Mutations in a minibinder against a TnsA endonuclease domain protein

The target is a TnsA endonuclease N-terminal domain-containing protein from Pseudoalteromonas.

Target sequence: MQQRTLRRIRRDRPVDYFYSLKNNCHVWVESTLELDFLYWLEFDERVSAYTTQPESADTPAGRYTPDVLVELQNGSSIYFDPHPYKYVHSKTFINKFTEKARYIERLTGRPVRIVTEKDLNPITIGNFKTLYPYLRTEPSEVHKLLPLGNSFPTTFGDLRKQAESIGIRPFVPFALLAHSHIGFDNTVKLSDSTQLRN

Starting binder sequence: MITLKELKELLKEIKKNPKKIGKIQKRAYKEGKISKENFDFFAYMKQNYLGTLGNELAKEEAIFELAEEFEKHKKEILKVIKENQ

This is the structural model for those sequences.
């Protein structure tokens, strides 16, 4: 999915590139909050694809462009609008957003959701950034460790030691976590003491 | 290895001034001096390196994984960096 609808780049906002593995292309990112949200989308197994800066709509409350359109594996779509938490408290914001969101949902059939930094655990996002290089690992390399994984002990450190002891490349334990072949509590910083699940 | 050394030198430049590298990437792509494939890998490499700086466990392994793929893309990427310094 590409940013075909980008009409112009605001002069006072930096534009940076994020390479999306799910979309197999680069996309523009306008804030750290948006960047962290895209990392979340890349690791969310319910998400098949997404588009930044989709088409705007004229609403009775004014022109509105939700920041991100997310397509789910089940075929449904949701608009997401990253907003800093400090702005979403006011009655004025809530009333205007609610009005615009209702209009967009009526027009498109898609709900509109707010995302703040409080929805994006910084430790979880840090773990995603750590694991992102291993999402691009080819499936055959990931599967080289799967039979060993079925008998693995309970910590990431022990998984890495067992992989090393049988000559499996050191990236494969990371790739197993990145692709969710083995689970872990991603709200705790990934380390050798991290408990493995499944 | 020469590829690993070249990659480490490029990553050092990326860490030192990521905004400058980003501008070089953007200009090279707009001017047709880098293919889409090599631009996408360059963006991916920069993003992943910067993203792993916060975890010592992953940092060295990510560099080794990037080095293997970097070999396919390095000629054009290094040329673009050199021409725009």
């Amino acid at each position: 999915m590409q940013q075909r609808t980008l009409r112009r780049i605001r002069r006072d906002r930096p534009v940076d590139y994020f390479y999306s593995l799910k979309n197999n292309c680069h996309v523009w990112v306008e804030s750290t909050l948006e960047l962290d949200f895209l990392y979340w989308l890349e690791f969310d197994e319910r998400v098949s694809a997404y588009t930044t800066q989709p088409e705007s709509a004229d609403t009775p409350a004014g022109r509105y462009t939700p920041d991100v359109l997310v397509e789910l594996q089940n075929g449904s779509s949701i608009y997401f609008d990253p907003h800093p938490y400090k702005y979403v408290h006011s009655k004025t914001f809530i009333n205007k957003f609610t009005e615009k969101a209702r209009y967009i949902e009526r027009l498109t059939g898609r709900p509109v959701r707010i995302v703040t930094e409080k929805d994006l655990n910084p430790i979880t996002i840090g773990n995603f950034k750590t694991l992102y290089p291993y999402l691009r690992t080819e499936p055959s390399e990931v599967h080289k460790l799967l039979p060993l994984g079925n008998s693995f002990p309970t910590t990431f450190g022990d998984l890495r030691k067992q992989a090393e002891s049988i000559g499996i490349r050191p990236f494969v334990p990371f790739a197993l976590l990145a692709h969710s072949h083995i689970g872990f509590d991603n709200t705790v910083k990934l380390s050798d003491s991290t408990q493995l699940r499944n | 290895m020469i590829t690993l050394k070249e990659l480490k030198e490029l990553l050092k430049e990326i860490k030192k001034n990521p905004k400058k590298i980003g501008k070089i990437q953007k200009r090279a792509y707009k001017e047709g001096k880098i293919s889409k494939e090599n631009f996408d890998f360059f963006a991916y490499m920069k993003q992943n390196y910067l993203g792993t700086l916060g975890n010592e466990l992953a940092k060295e392994e990510a560099i080794f994984e990037l080095a293997e793929e970097f070999e396919k893309h390095k000629k054009e990427i290094l040329k673009v960096i050199k021409e725009n310094q």

All structures and outcomes here are computed predictions, and none has been checked by experiment.

1. Q: In the starting binder, the first parent, Y44 rests on target Y19, L21 and R136 and hydrogen-bonds to the P133 backbone. Binder loop residue N55 touches target T130 and hydrogen-bonds to the L190 backbone. Are Y44Q and N55Y together deleterious to binding? A: Yes, they are predicted to be strongly deleterious. No reliable complex emerges. Losing either set of contacts could be responsible.

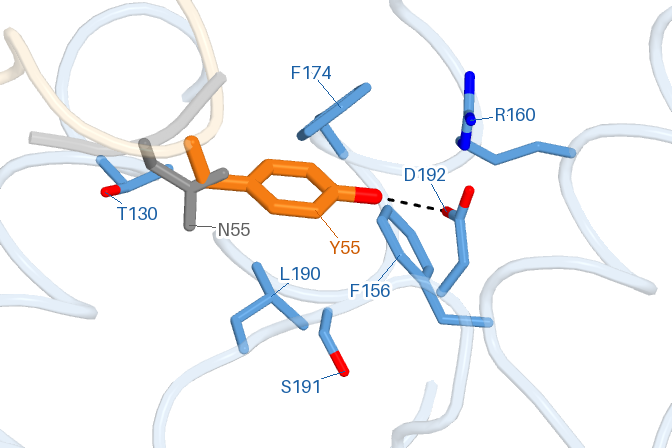
N55Y near target T130 and L190, with the old side chain gray, the new one orange and target residues blue. Dashes in these pictures mark polar contacts in a single prediction; the text goes by what most predictions agree on, which may be fewer bonds.

2. Q: Binder G51, in helix 3, grazes target K129 and T130, while E69, in helix 4, forms a salt bridge with target R136. How do G51W and E69W affect the thermodynamic favourability of binding? A: It is predicted to go down sharply. The binder has no dependable placement, perhaps because of the added bulk or the lost charge pair.

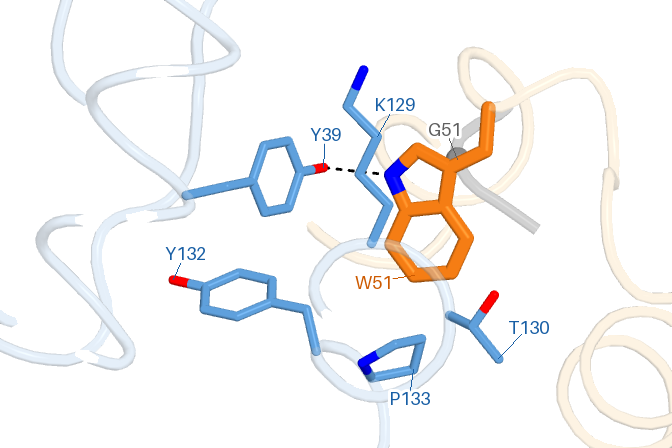
G51W beside target K129, T130 and P133.

3. Q: Binder A43, in helix 3, makes no lasting target contact, and L57, in helix 4, lies against target S191 and D192. True or false: with A43V and L57E, the binder no longer binds as well as the parent. A: False; it is predicted to bind much better, and this design becomes the parent. V43 nestles against target Y17, F18 and Y19, while E57 touches target R160 but sits near the like charge of D192. Valine plausibly fills a gap over the aromatic strand, though this design alone cannot separate the mutations.

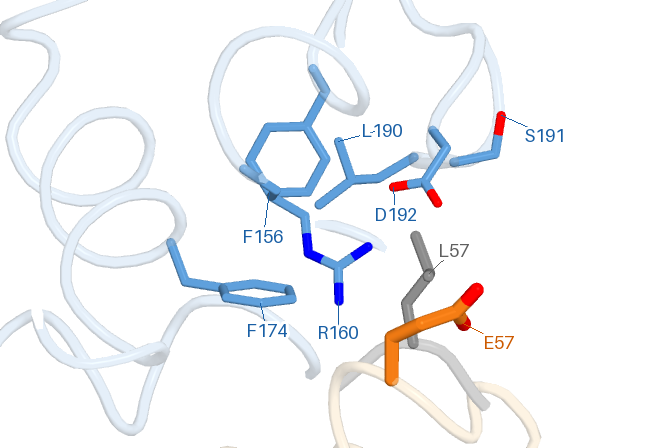
L57E among target R160, S191 and D192.

4. Q: In binder helix 3, F39 leans on target Y17 and H26, and D40 touches target Y19 and hydrogen-bonds to H26. After F39M and D40L, how well does this binder bind? A: Probably far less well, according to the prediction, which yields no trustworthy complex. Methionine lacks the aromatic ring and leucine cannot make the side-chain hydrogen bond, so either loss may matter.

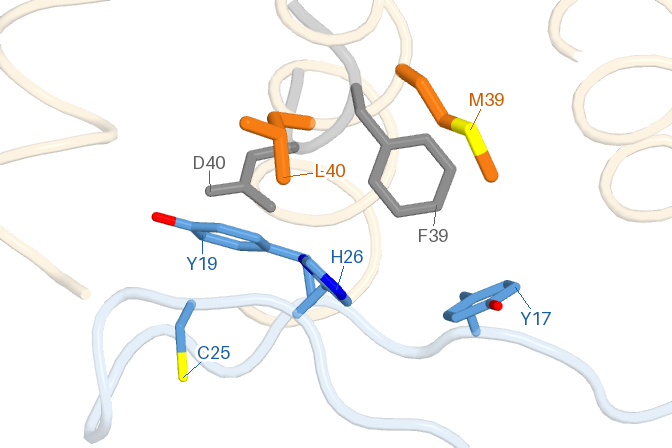
F39M and D40L laid onto the parent's pose, near target Y17, Y19 and H26.

5. Q: Binder Y44 now touches target Y19, Y132 and R136 and bonds to the P133 backbone. Its helix 3 neighbour Q47 contacts target F18, Y39 and Y132, hydrogen-bonding to Y39 and the Y19 backbone. Are Y44M and Q47I deleterious to binding? A: Yes, severely so in the prediction, with no clear binding arrangement. Nonpolar replacements probably leave target polar groups without their hydrogen-bond partners.

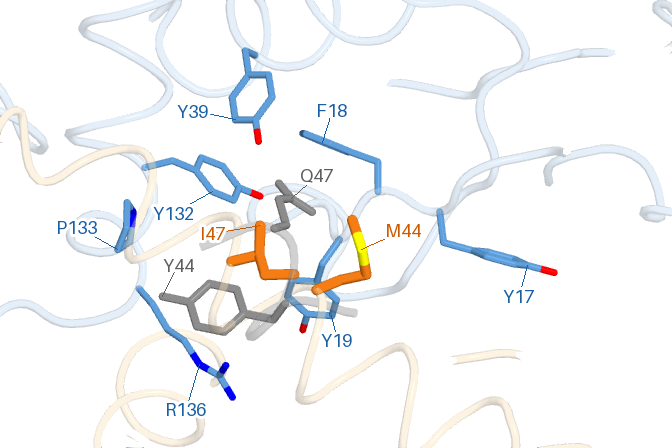
Y44M and Q47I laid onto the parent's pose, near target Y19, Y39 and Y132.

6. Q: Binder E57 touches target R160, close to the negative D192. How does E57L affect the thermodynamic favourability of binding? A: It is predicted to go up, and this design becomes the parent. The restored leucine reaches target F156, R160, F174, S191 and D192, probably adding hydrophobic packing while relieving repulsion. Only A43V now differs from the start, so the valine accounts for the gain in design 3.

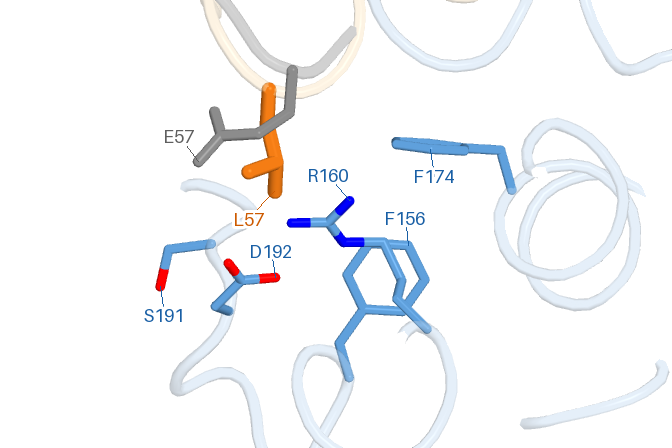
E57L among target F156, R160, F174 and D192.

7. Q: Binder Q47 lies against target F18 and Y132 and hydrogen-bonds to Y39 and the Y19 backbone. True or false: with Q47N, the binder no longer binds as well as the parent. A: False; it is predicted to bind about as well. The shorter amide gives up target Y39 and Y132 but keeps F18 and bonds to the backbones of Y17 and Y19, which may compensate. The parent retains Q47.

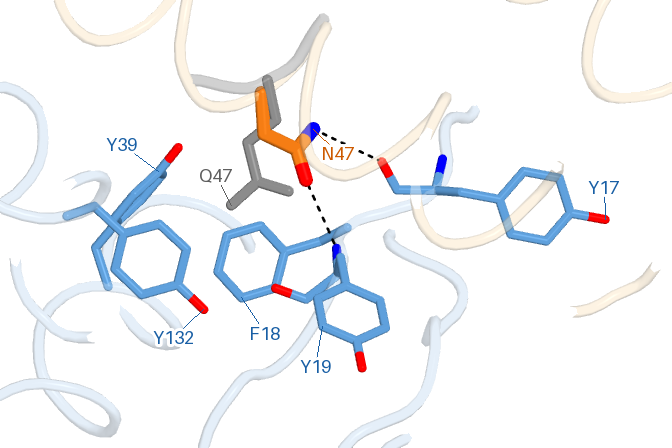
Q47N beside target Y17, F18, Y19 and Y39.

8. Q: Binder G22, in helix 2, only brushes target D16, while binder N55 touches target T130 and bonds to the L190 backbone. After G22V and N55H, how well does this binder bind? A: It is expected to bind far less well, and no convincing complex forms. As in design 1, a ring may fit poorly in place of the asparagine, but valine could also be at fault.

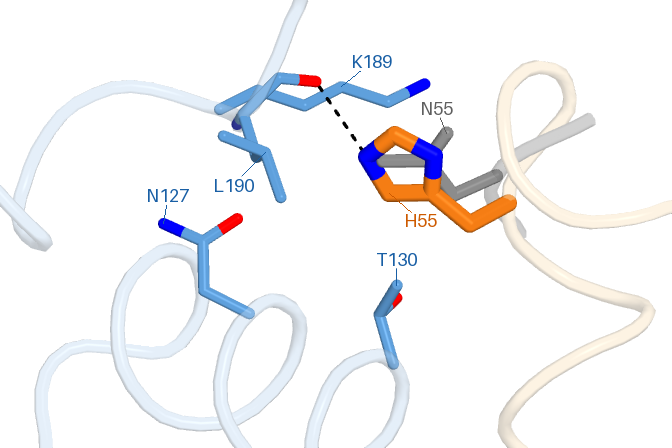
N55H near target T130, K189 and L190.

9. Q: In binder helix 4, A58 touches target F174 and its backbone hydrogen-bonds to Y134, while E61 rests on target Y134 and P170. Are A58L and E61W deleterious to binding? A: Yes, the predicted harm is large. L58 contacts target Y134 and F174, and W61 reaches only P170. Binder G54 and N55 lose their hydrogen bonds to target K189 and L190, suggesting that the added bulk displaces the adjoining binder loop.

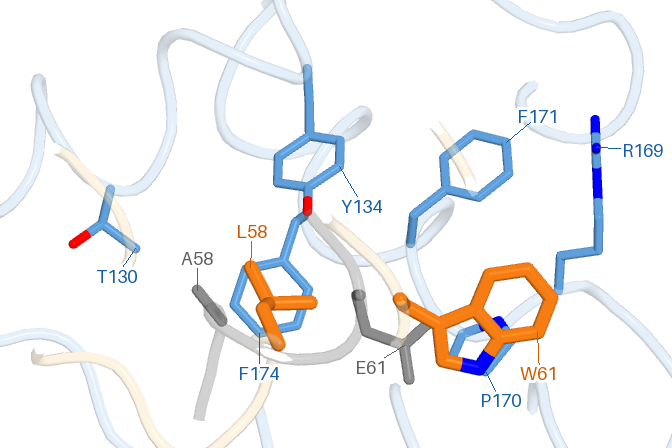
A58L and E61W against target Y134, P170 and F174.

10. Q: Binder Y29, in helix 2, sits against target H26. How does Y29Q affect the thermodynamic favourability of binding? A: It is predicted to be essentially unaffected. Glutamine hydrogen-bonds to target H26, apparently a fair exchange for the ring contact. The parent keeps Y29.

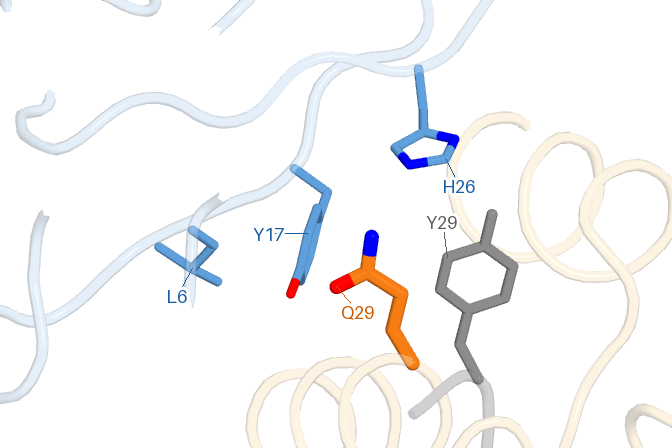
Y29Q near target Y17 and H26.

11. Q: Binder Y29 touches target H26, and K46, in helix 3, forms a salt bridge with target D16. True or false: with Y29Q and K46Y, the binder no longer binds as well as the parent. A: True; predicted binding is much poorer, with no settled placement. Since Y29Q alone is neutral, K46Y is the likely cause, presumably through loss of the salt bridge.

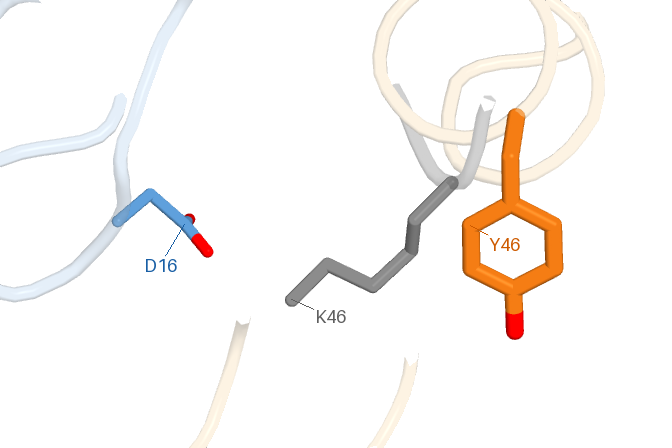
K46Y beside target D16.

12. Q: Binder G51 scarcely reaches target K129 and T130, whereas binder L57 contacts target F156, R160, F174, S191 and D192. After G51Q and L57D, how well does this binder bind? A: Probably much less well, as modelled. Q51 gains contact with target Y39 and K129. D57 forms a salt bridge with target R160 but loses the phenylalanines and lies near the negative D192. This echoes E57 and suggests that an acid is unwelcome here, although G51Q may contribute.

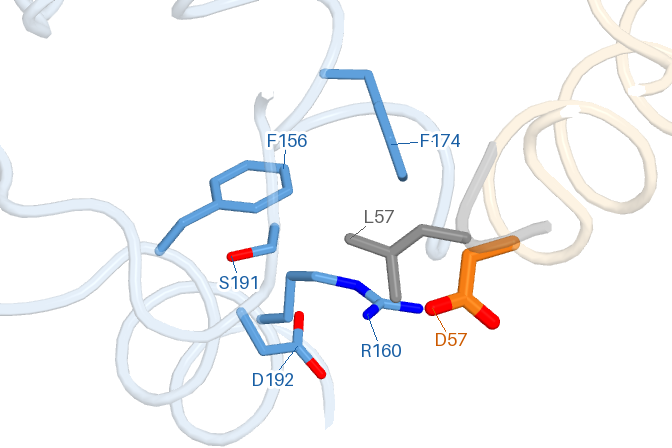
L57D among target F156, R160, F174 and D192.

13. Q: Binder L57 occupies the patch around target F156, R160 and F174, and binder E61 touches target Y134 and P170. Are L57K and E61I deleterious to binding? A: No; they are predicted to be advantageous, and this design becomes the parent. K57 makes only glancing contact, while I61 fits against target Y134, P170, F171 and F174. A compact hydrophobic residue on these rings may outweigh the lost leucine packing, but neither mutation is tested alone.

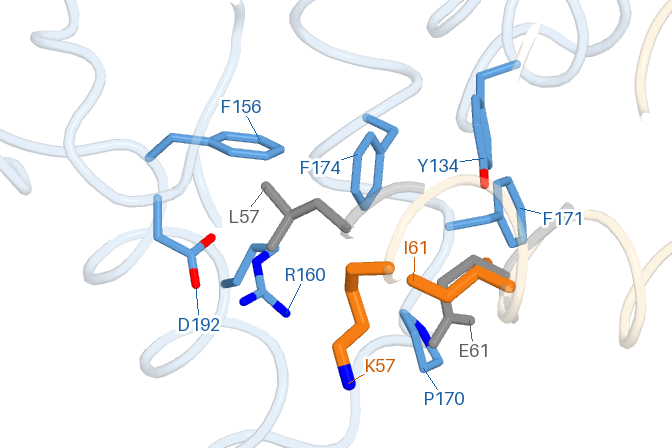
L57K and E61I near target Y134, R160, P170, F171 and F174.

14. Q: In binder helix 3, N48 touches target P133, and T52 touches target T130 and P133. How do N48S and T52A affect the thermodynamic favourability of binding? A: It is predicted to go down. S48 still meets target P133, but A52 merely skims K129. The smaller side chains probably cover this target helix less fully.

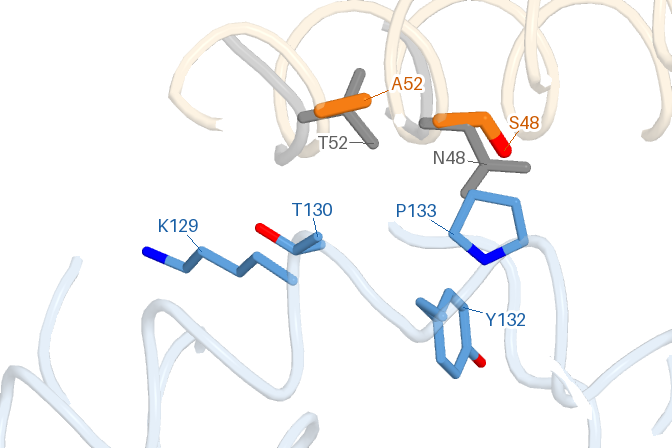
N48S and T52A beside target K129, T130 and P133.

15. Q: Binder E65, in helix 4, forms a salt bridge with target R169 and touches F171. True or false: with E65S, the binder no longer binds as well as the parent. A: False; computed binding is about the same. Serine has no persistent target contact, but binder K57 now touches target R160 and pairs with D192, possibly offsetting the loss. The parent keeps E65.

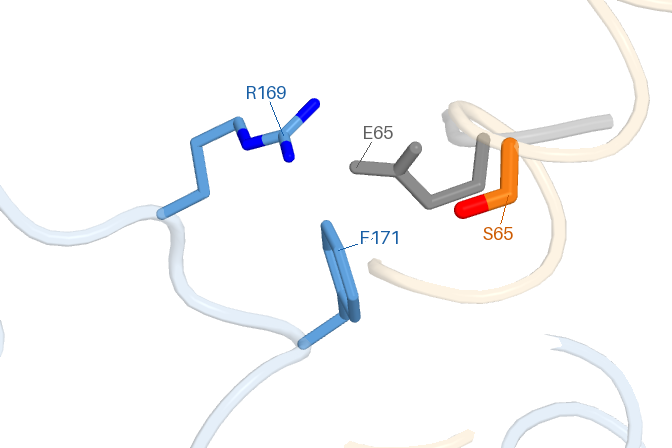
E65S near target R169 and F171.

16. Q: Binder D40 touches target Y19 and hydrogen-bonds to H26, while binder N55 touches target T130 and bonds to the L190 backbone. After D40H and N55Y, how well does this binder bind? A: It is expected to bind far less well, and no credible complex appears. Both mutations replace small hydrogen-bonding groups with rings that may not fit, and their effects cannot be separated.

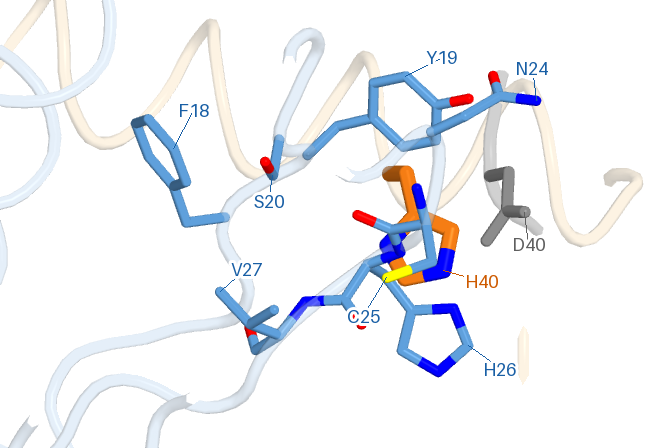
D40H laid onto the parent's pose, near target Y19 and H26.

The best overall is design 13, which carries A43V, L57K and E61I and is predicted to bind much better than the start.

Final sequence: MITLKELKELLKEIKKNPKKIGKIQKRAYKEGKISKENFDFFVYMKQNYLGTLGNEKAKEIAIFELAEEFEKHKKEILKVIKENQ

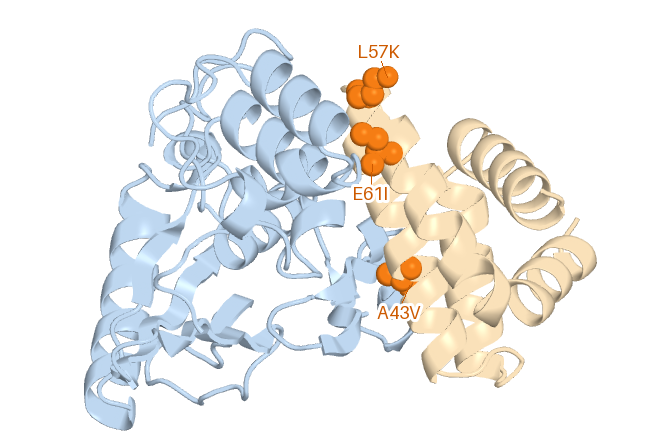
The final complex, with the target pale blue, the binder pale orange and the side chains changed by A43V, L57K and E61I as orange spheres.

The predictions favor a binder whose helices 3 and 4 place compact hydrophobic side chains on the target's aromatic patches. The clearest case is binder V43 on target Y17, F18 and Y19. Binder I61 on target Y134, P170, F171 and F174 is also favored, at least alongside K57. At binder position 57, leucine does better than glutamate, and acids near target D192 appear best avoided.

The predictions also favor keeping the binder's aromatic F39 and Y44, hydrogen-bonding D40 and N55, positive K46 opposite target D16, and N48 and T52 against target P133, although this evidence comes from paired mutations. Binder position 47 accepts either glutamine or asparagine, and Y29Q and E65S are each tolerated. Designs that add bulk at binder positions 51, 55 or 58, or tryptophan at 61 or 69, all fare much worse, each with a second mutation present. The favored course is to fill gaps with modest side chains while preserving the polar contacts around them.